Mutating a minibinder against a bacterial VRR-NUC domain-containing protein

Our target is a VRR-NUC domain-containing protein from bacteria.

Here is the target's sequence: MPRNMPPTDGYPSEHLEQVQLVAMVEAAYPREAAMLFAIPNGGDRNVLVAVKLKKEGVRRGVPDMFLALPRGGWHGLFIEMKRRRGGVVSREQKEYIAALNAAGYRACVCRGCDEAFEAIRNYLK

And here is the starting binder: MSPEMRALLREIRGYIGRLRAITGDEEKVLRKVLELIMAMEEYRNDPEFRRAAREILVEEFRDHPDVLRKHGVL

Predicted starting complex, target first:
Amino acid sequence: MPRNMPPTDGYPSEHLEQVQLVAMVEAAYPREAAMLFAIPNGGDRNVLVAVKLKKEGVRRGVPDMFLALPRGGWHGLFIEMKRRRGGVVSREQKEYIAALNAAGYRACVCRGCDEAFEAIRNYLK
Amino acid sequence: MSPEMRALLREIRGYIGRLRAITGDEEKVLRKVLELIMAMEEYRNDPEFRRAAREILVEEFRDHPDVLRKHGVL
Repeated sequence: MPRNMPPTDGYPSEHLEQVQLVAMVEAAYPREAAMLFAIPNGGDRNVLVAVKLKKEGVRRGVPDMFLALPRGGWHGLFIEMKRRRGGVVSREQKEYIAALNAAGYRACVCRGCDEAFEAIRNYLK
Repeated sequence: MSPEMRALLREIRGYIGRLRAITGDEEKVLRKVLELIMAMEEYRNDPEFRRAAREILVEEFRDHPDVLRKHGVL
């Protein structure tokens, strides 16, 4: 089942949350938005595609999005996007987020586009 | 209609509100909402969903009929 299909619990998919976030950032921060981009990090693919991407450096647990702008001594902001309700943060995701924060990046889990937009707004202050 | 469709229609209204908190440009808001609807790939061509979504857009943008017409909602 594609990840962009609406779940049965009545909350938007992770995909729809990400689409909304990108549009909100483009509207609020048109110059900075060019530095916000999605990172391939696995997902449901056939085995041959998954092997190819892993060989190309795709890593489990890497957050979904990166804002490539340094601010306040931090080297950028990583966002792990989750649905507003539900959505599981895996052990790999938790470990990677911790490593990024230790390495001088801001990295966080955001549940829904509102949380993620506030994280970006606060980061860009 | 299905609970999934109701949730997506509710999300359209919420999204309009989010964008209005960021920009006063109503045409920009409508354009981004239409893009969001197109991202709802399973439902964007469903006649029931299209009618309900159109009703939301007509209501939300009722003070801007020229904008609705320009973008094919009216």

Every structure and outcome we discuss is a computed prediction, untested by experiment.

We begin with E11->T and R18->K in the binder's first helix. Both original residues hydrogen-bond to target Q20. E11 also touches the target's P12 and forms a salt bridge with its R84, while R18 lies against target M24 and C113 and pairs with D114. The predicted outcome is a less stable complex. The variant cannot be placed reliably, so we can only suspect that shorter side chains fail to reach those partners.

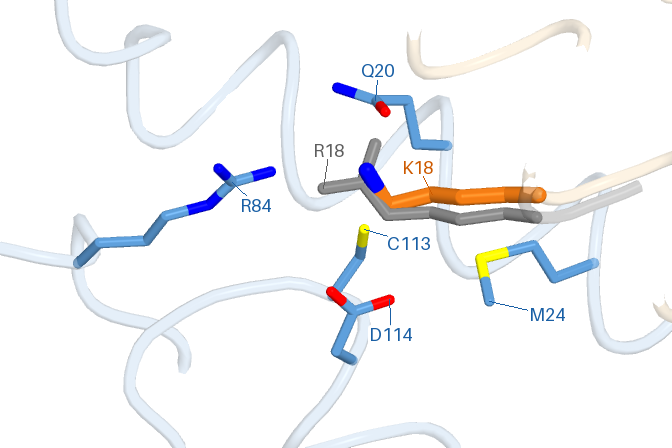
R18->K near target Q20, M24 and D114, with the old side chain gray, the new one orange and target residues blue. Each close-up shows one of several predicted models, with close polar atoms joined by dashes; only those that persist from model to model count as bonds in the text.

The starting design remains our parent, the best design so far. Next is I22->M, where isoleucine sits in a hydrophobic patch of target M24, A27, A28 and F117. The modeled complex suggests looser binding. Methionine keeps most of the patch but loses M24, and its long, flexible chain may fit less well than a compact, branched one.

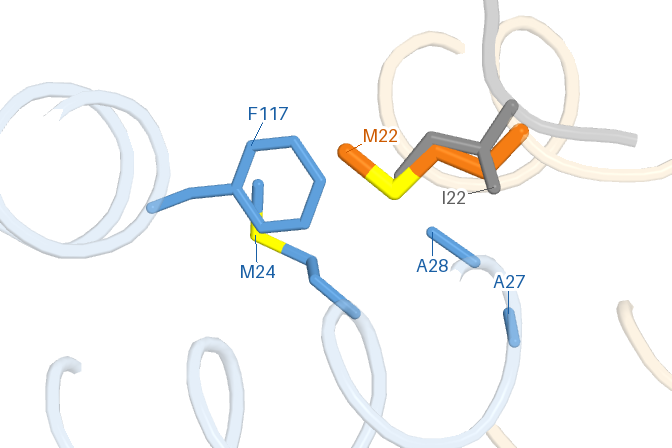
I22->M beside target M24, A27, A28 and F117.

Now take Y43->F, in the third helix, where tyrosine has no lasting contact with the target. According to the prediction, this variant binds far better, and it becomes the parent. Phenylalanine makes no lasting contact either, but binder E4, A7 and L8 now meet target P7, M5 and N4, respectively. Removing the hydroxyl may adjust the binder's own packing, helping it engage the target's N-terminal loop.

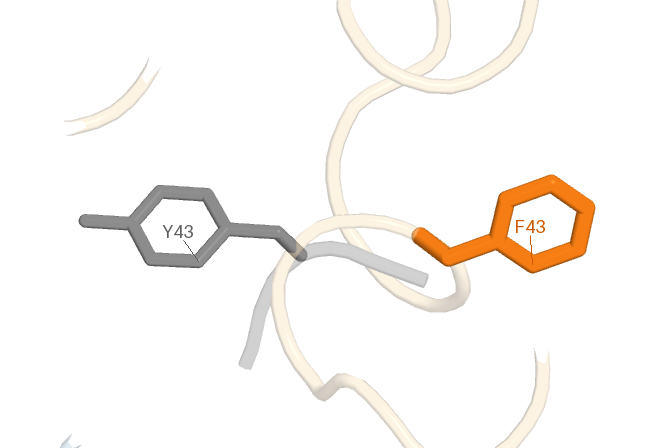
Y43->F, with the old binder laid onto the new pose and no target residue near enough to draw.

Next come E11->V and A39->V. In this parent, E11 touches target M5 and P12 and bonds with Q20 and R84, while A39, in the second helix, grazes target M1. Together, the mutations appear to strongly disfavor binding in the model. V11 keeps only target P12, V39 meets target V19, and the newly gained loop contacts disappear. Losing the polar bonds is a plausible cost, though either mutation could be responsible.

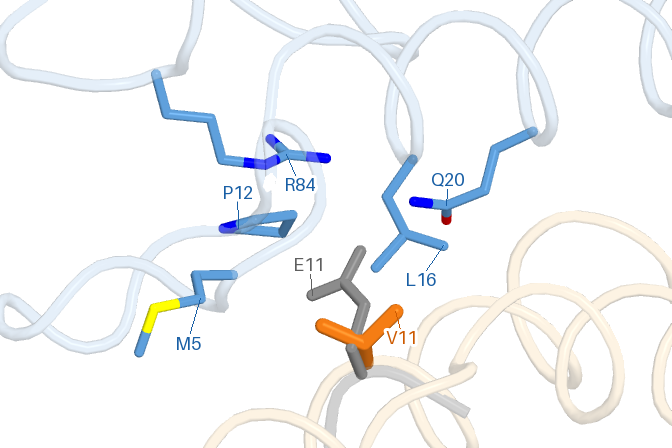
E11->V with target M5, P12, Q20 and R84.

We turn to E4->W and E41->D. E4, early in the first helix, rests on target P7, and E41, in the third, on target M1. The pair is predicted to destabilize the complex. Tryptophan covers target P6 and P7, but aspartate loses M1, and binder A7 and L8 let go of the loop. Added contact with the prolines apparently does not repay those losses.

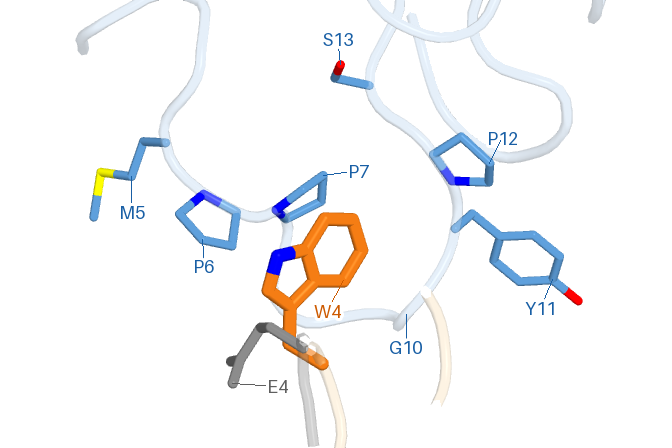
E4->W near target M5, P6 and P7.

What about L8->M with R18->G? Both lie in the first helix, L8 against target N4 and M5, and R18 against target Q20, M24, C113 and D114. Modeling suggests much looser binding than the parent's. There is no trustworthy pose to inspect, but glycine cannot make arginine's salt bridge and tends to weaken helices. We cannot separate that from methionine's effect.

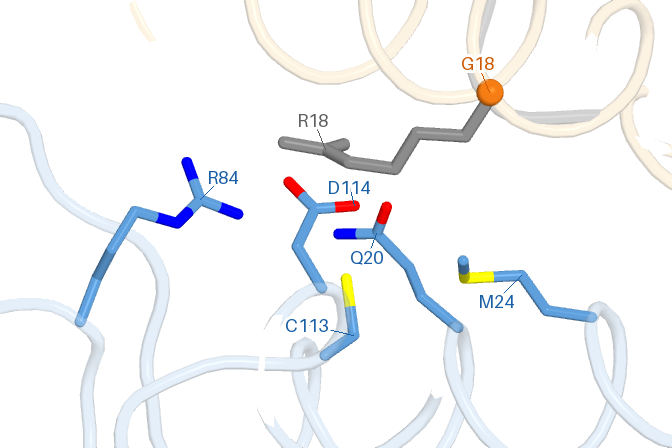
R18->G, with the variant laid onto the earlier pose, near target Q20, M24 and D114.

The next trial is Y15->L, midway along the first helix, where the ring lies across target Q20 and A23. The prediction has this variant binding worse than the parent. Leucine keeps Q20 but misses A23, and several contacts with the N-terminal loop vanish. The smaller side chain may leave this parent seated less snugly.

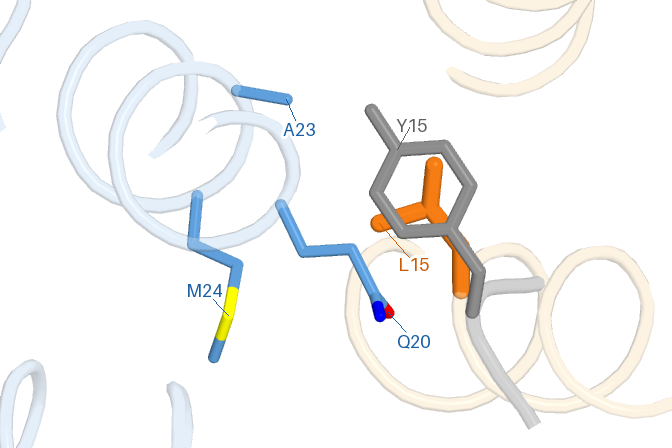
Y15->L facing target Q20, A23 and M24.

Now consider A39->E, at the alanine that just brushes target M1. Taken on its own, it appears to strongly disfavor modeled binding. Glutamate reaches target V19, while binder E4, A7 and L8 lose loop contacts. A larger, charged group probably sits poorly against that hydrophobic valine.

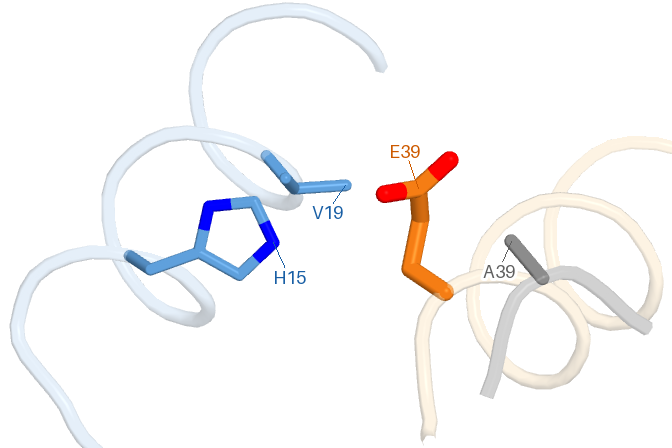
A39->E beside target H15 and V19.

With E41->I, we replace the glutamate that rests on target M1. The computed result is a greatly destabilized complex. Isoleucine finds no steady partner, and contacts with target N4, M5 and P7 fall away. Glutamate's reach toward the end of the target chain may help hold that loop in place.

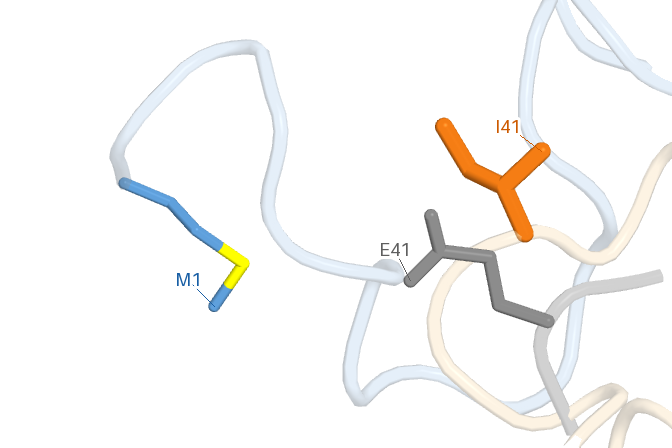
E41->I with target M1.

Then we pair E4->D with E41->Y, changing the glutamates that touch target P7 and M1. The modeled complex suggests much weaker binding. The binder shifts, with D4 hydrogen-bonding to target S13 and touching L16, while Y41 has no lasting contact. The new hydrogen bond seems to come at the price of a better overall arrangement.

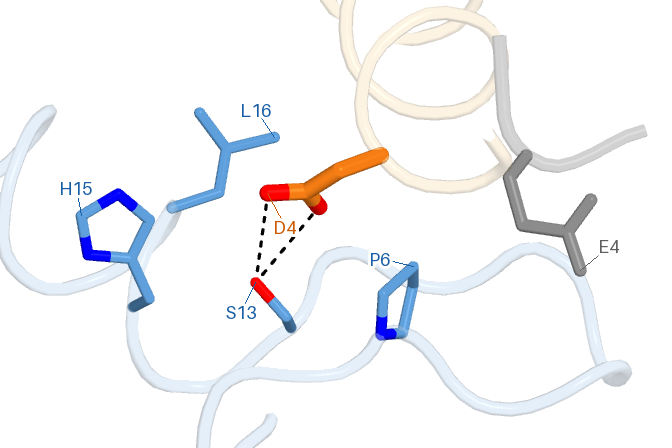
E4->D near target S13 and L16, with the old binder laid onto the new pose.

Next are A39->L and E41->R, both at residues that meet target M1, the alanine only faintly. According to the prediction, the variant binds far worse. Leucine reaches target V19 and arginine target P6, but binder E4, A7 and L8 again lose loop contacts. Each larger residue tried at position 39 accompanies this loss, which hints that space there is limited.

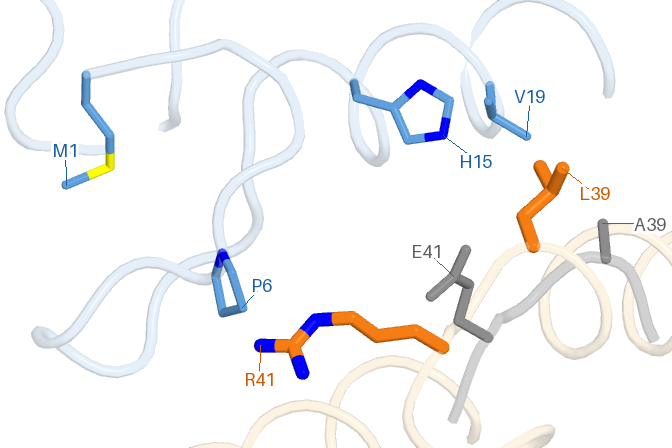
A39->L and E41->R with target M1, P6, H15 and V19.

We move to G17->A and E42->A. G17, in the first helix, has no steady target partner, while E42, in the third, hydrogen-bonds to target N4. As a pair, they appear to weigh heavily against predicted binding. Neither alanine engages the target, and binder A7 and L8 release the loop. The missing hydrogen bond is a likely contributor, although this trial does not isolate it.

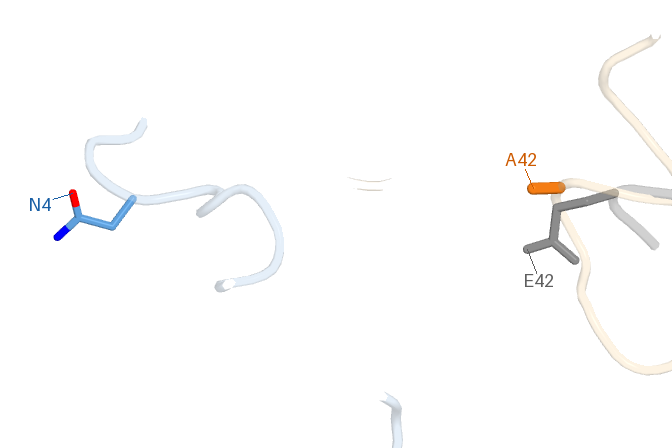
E42->A beside target N4.

Now L8->I swaps the leucine on target N4 and M5 for its isomer. The predicted outcome is a much less stable complex. Isoleucine retains only M5, and binder E4 and A7 lose their hold on target P7 and M5. With hydrophobicity so similar, the likely problem is shape, since isoleucine branches closer to the backbone.

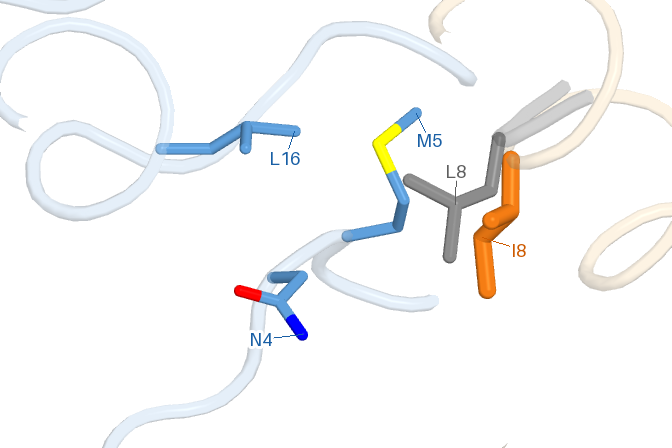
L8->I with target N4, M5 and L16.

Next we combine Y15->L with I22->V. The tyrosine touches target Q20 and A23, and the isoleucine target M24, A27, A28 and F117. The modeled complex suggests tighter binding, so both mutations join F43 in the new parent. L15 touches target Q20, and V22 keeps target A28 and F117. Binder L19 picks up target A23, binder K28 hydrogen-bonds to the backbone of target A27, and the loop contacts survive. Because Y15->L alone fares worse, valine makes the difference in this background, perhaps because trimming both side chains lets the helices settle together.

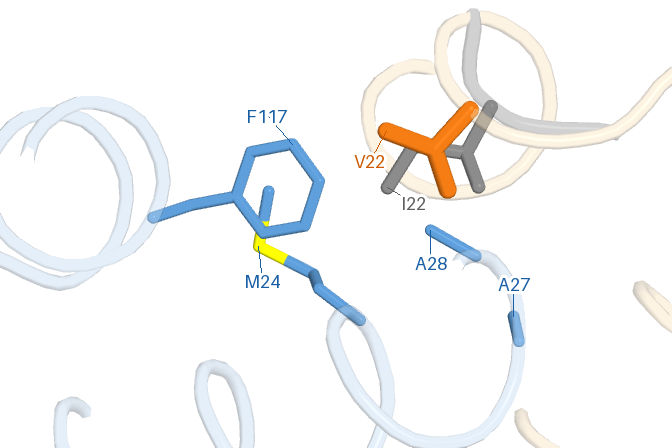
I22->V beside target M24, A27, A28 and F117.

On this parent we try M40->I, in the loop after the second helix, where methionine lightly brushes target N4 and L16. The prediction is far worse binding. Isoleucine only skims target H15, and contacts with the target's N-terminal loop are lost. Branching near the backbone may distort the binder's turn.

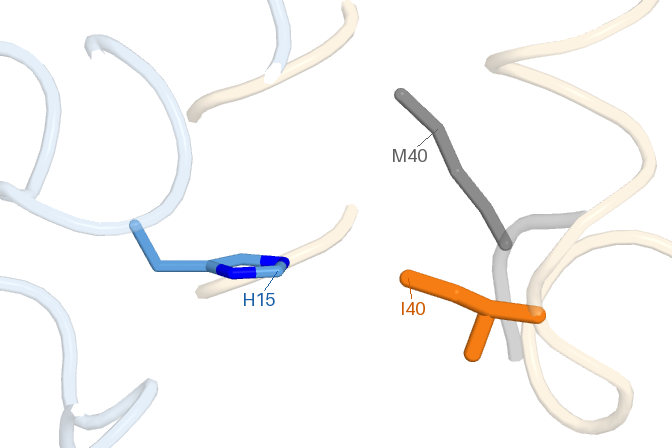
M40->I near target H15, with the old binder laid onto the new pose.

Consider S2->T, near the binder's N-terminus, with R50->K, in its fourth helix. Neither original residue has a steady target contact. Together, they appear to strongly disfavor binding in the model. The replacements have none either, yet binder E4, A7 and L8 lose loop contacts. The contacts do not explain why.

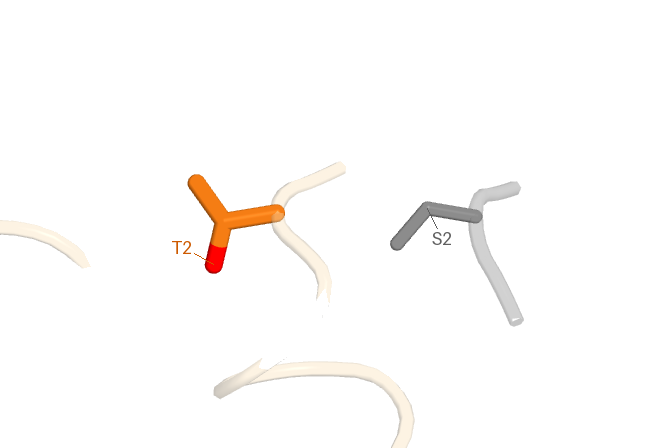
S2->T, with the old binder laid onto the new pose and no target residue within drawing range.

Our best design therefore carries Y43->F, Y15->L and I22->V. It is predicted to bind far better than the start, with a confidently modeled interface.

Here is its sequence: MSPEMRALLREIRGLIGRLRAVTGDEEKVLRKVLELIMAMEEFRNDPEFRRAAREILVEEFRDHPDVLRKHGVL

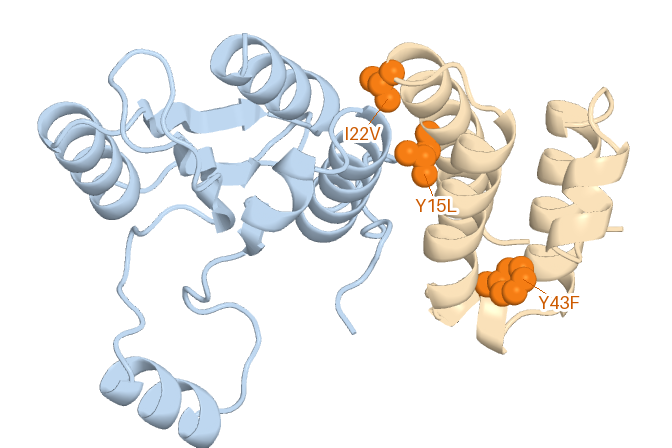
The whole final complex, with the target pale blue, the binder pale orange and the mutated side chains as orange spheres.

So what does this target want? The predictions favor long, charged side chains at binder positions 11 and 18, where glutamate and arginine share target Q20 and pair with target R84 and D114, although neither is mutated alone here. Beside them, they favor compact hydrophobic residues, with binder L15, L19 and V22 covering target Q20, A23, M24, A28 and F117. Keep L15 and V22 together, since the leucine alone fares worse and the valine alone is untested. From the second helix, K28 and K32 reach target A27 and E26, and L36 covers target L16 and V19.

The predictions also favor holding the target's N-terminal loop through binder E4, A7, L8 and E42, apparently supported by a small A39, a flexible M40, glutamate at 41 and phenylalanine at 43. They argue against methionine at 22, bulk at 39, and branching near the backbone at 8, 40 or 41. Above all, they warn against gaining a local contact while loosening the hold on that loop.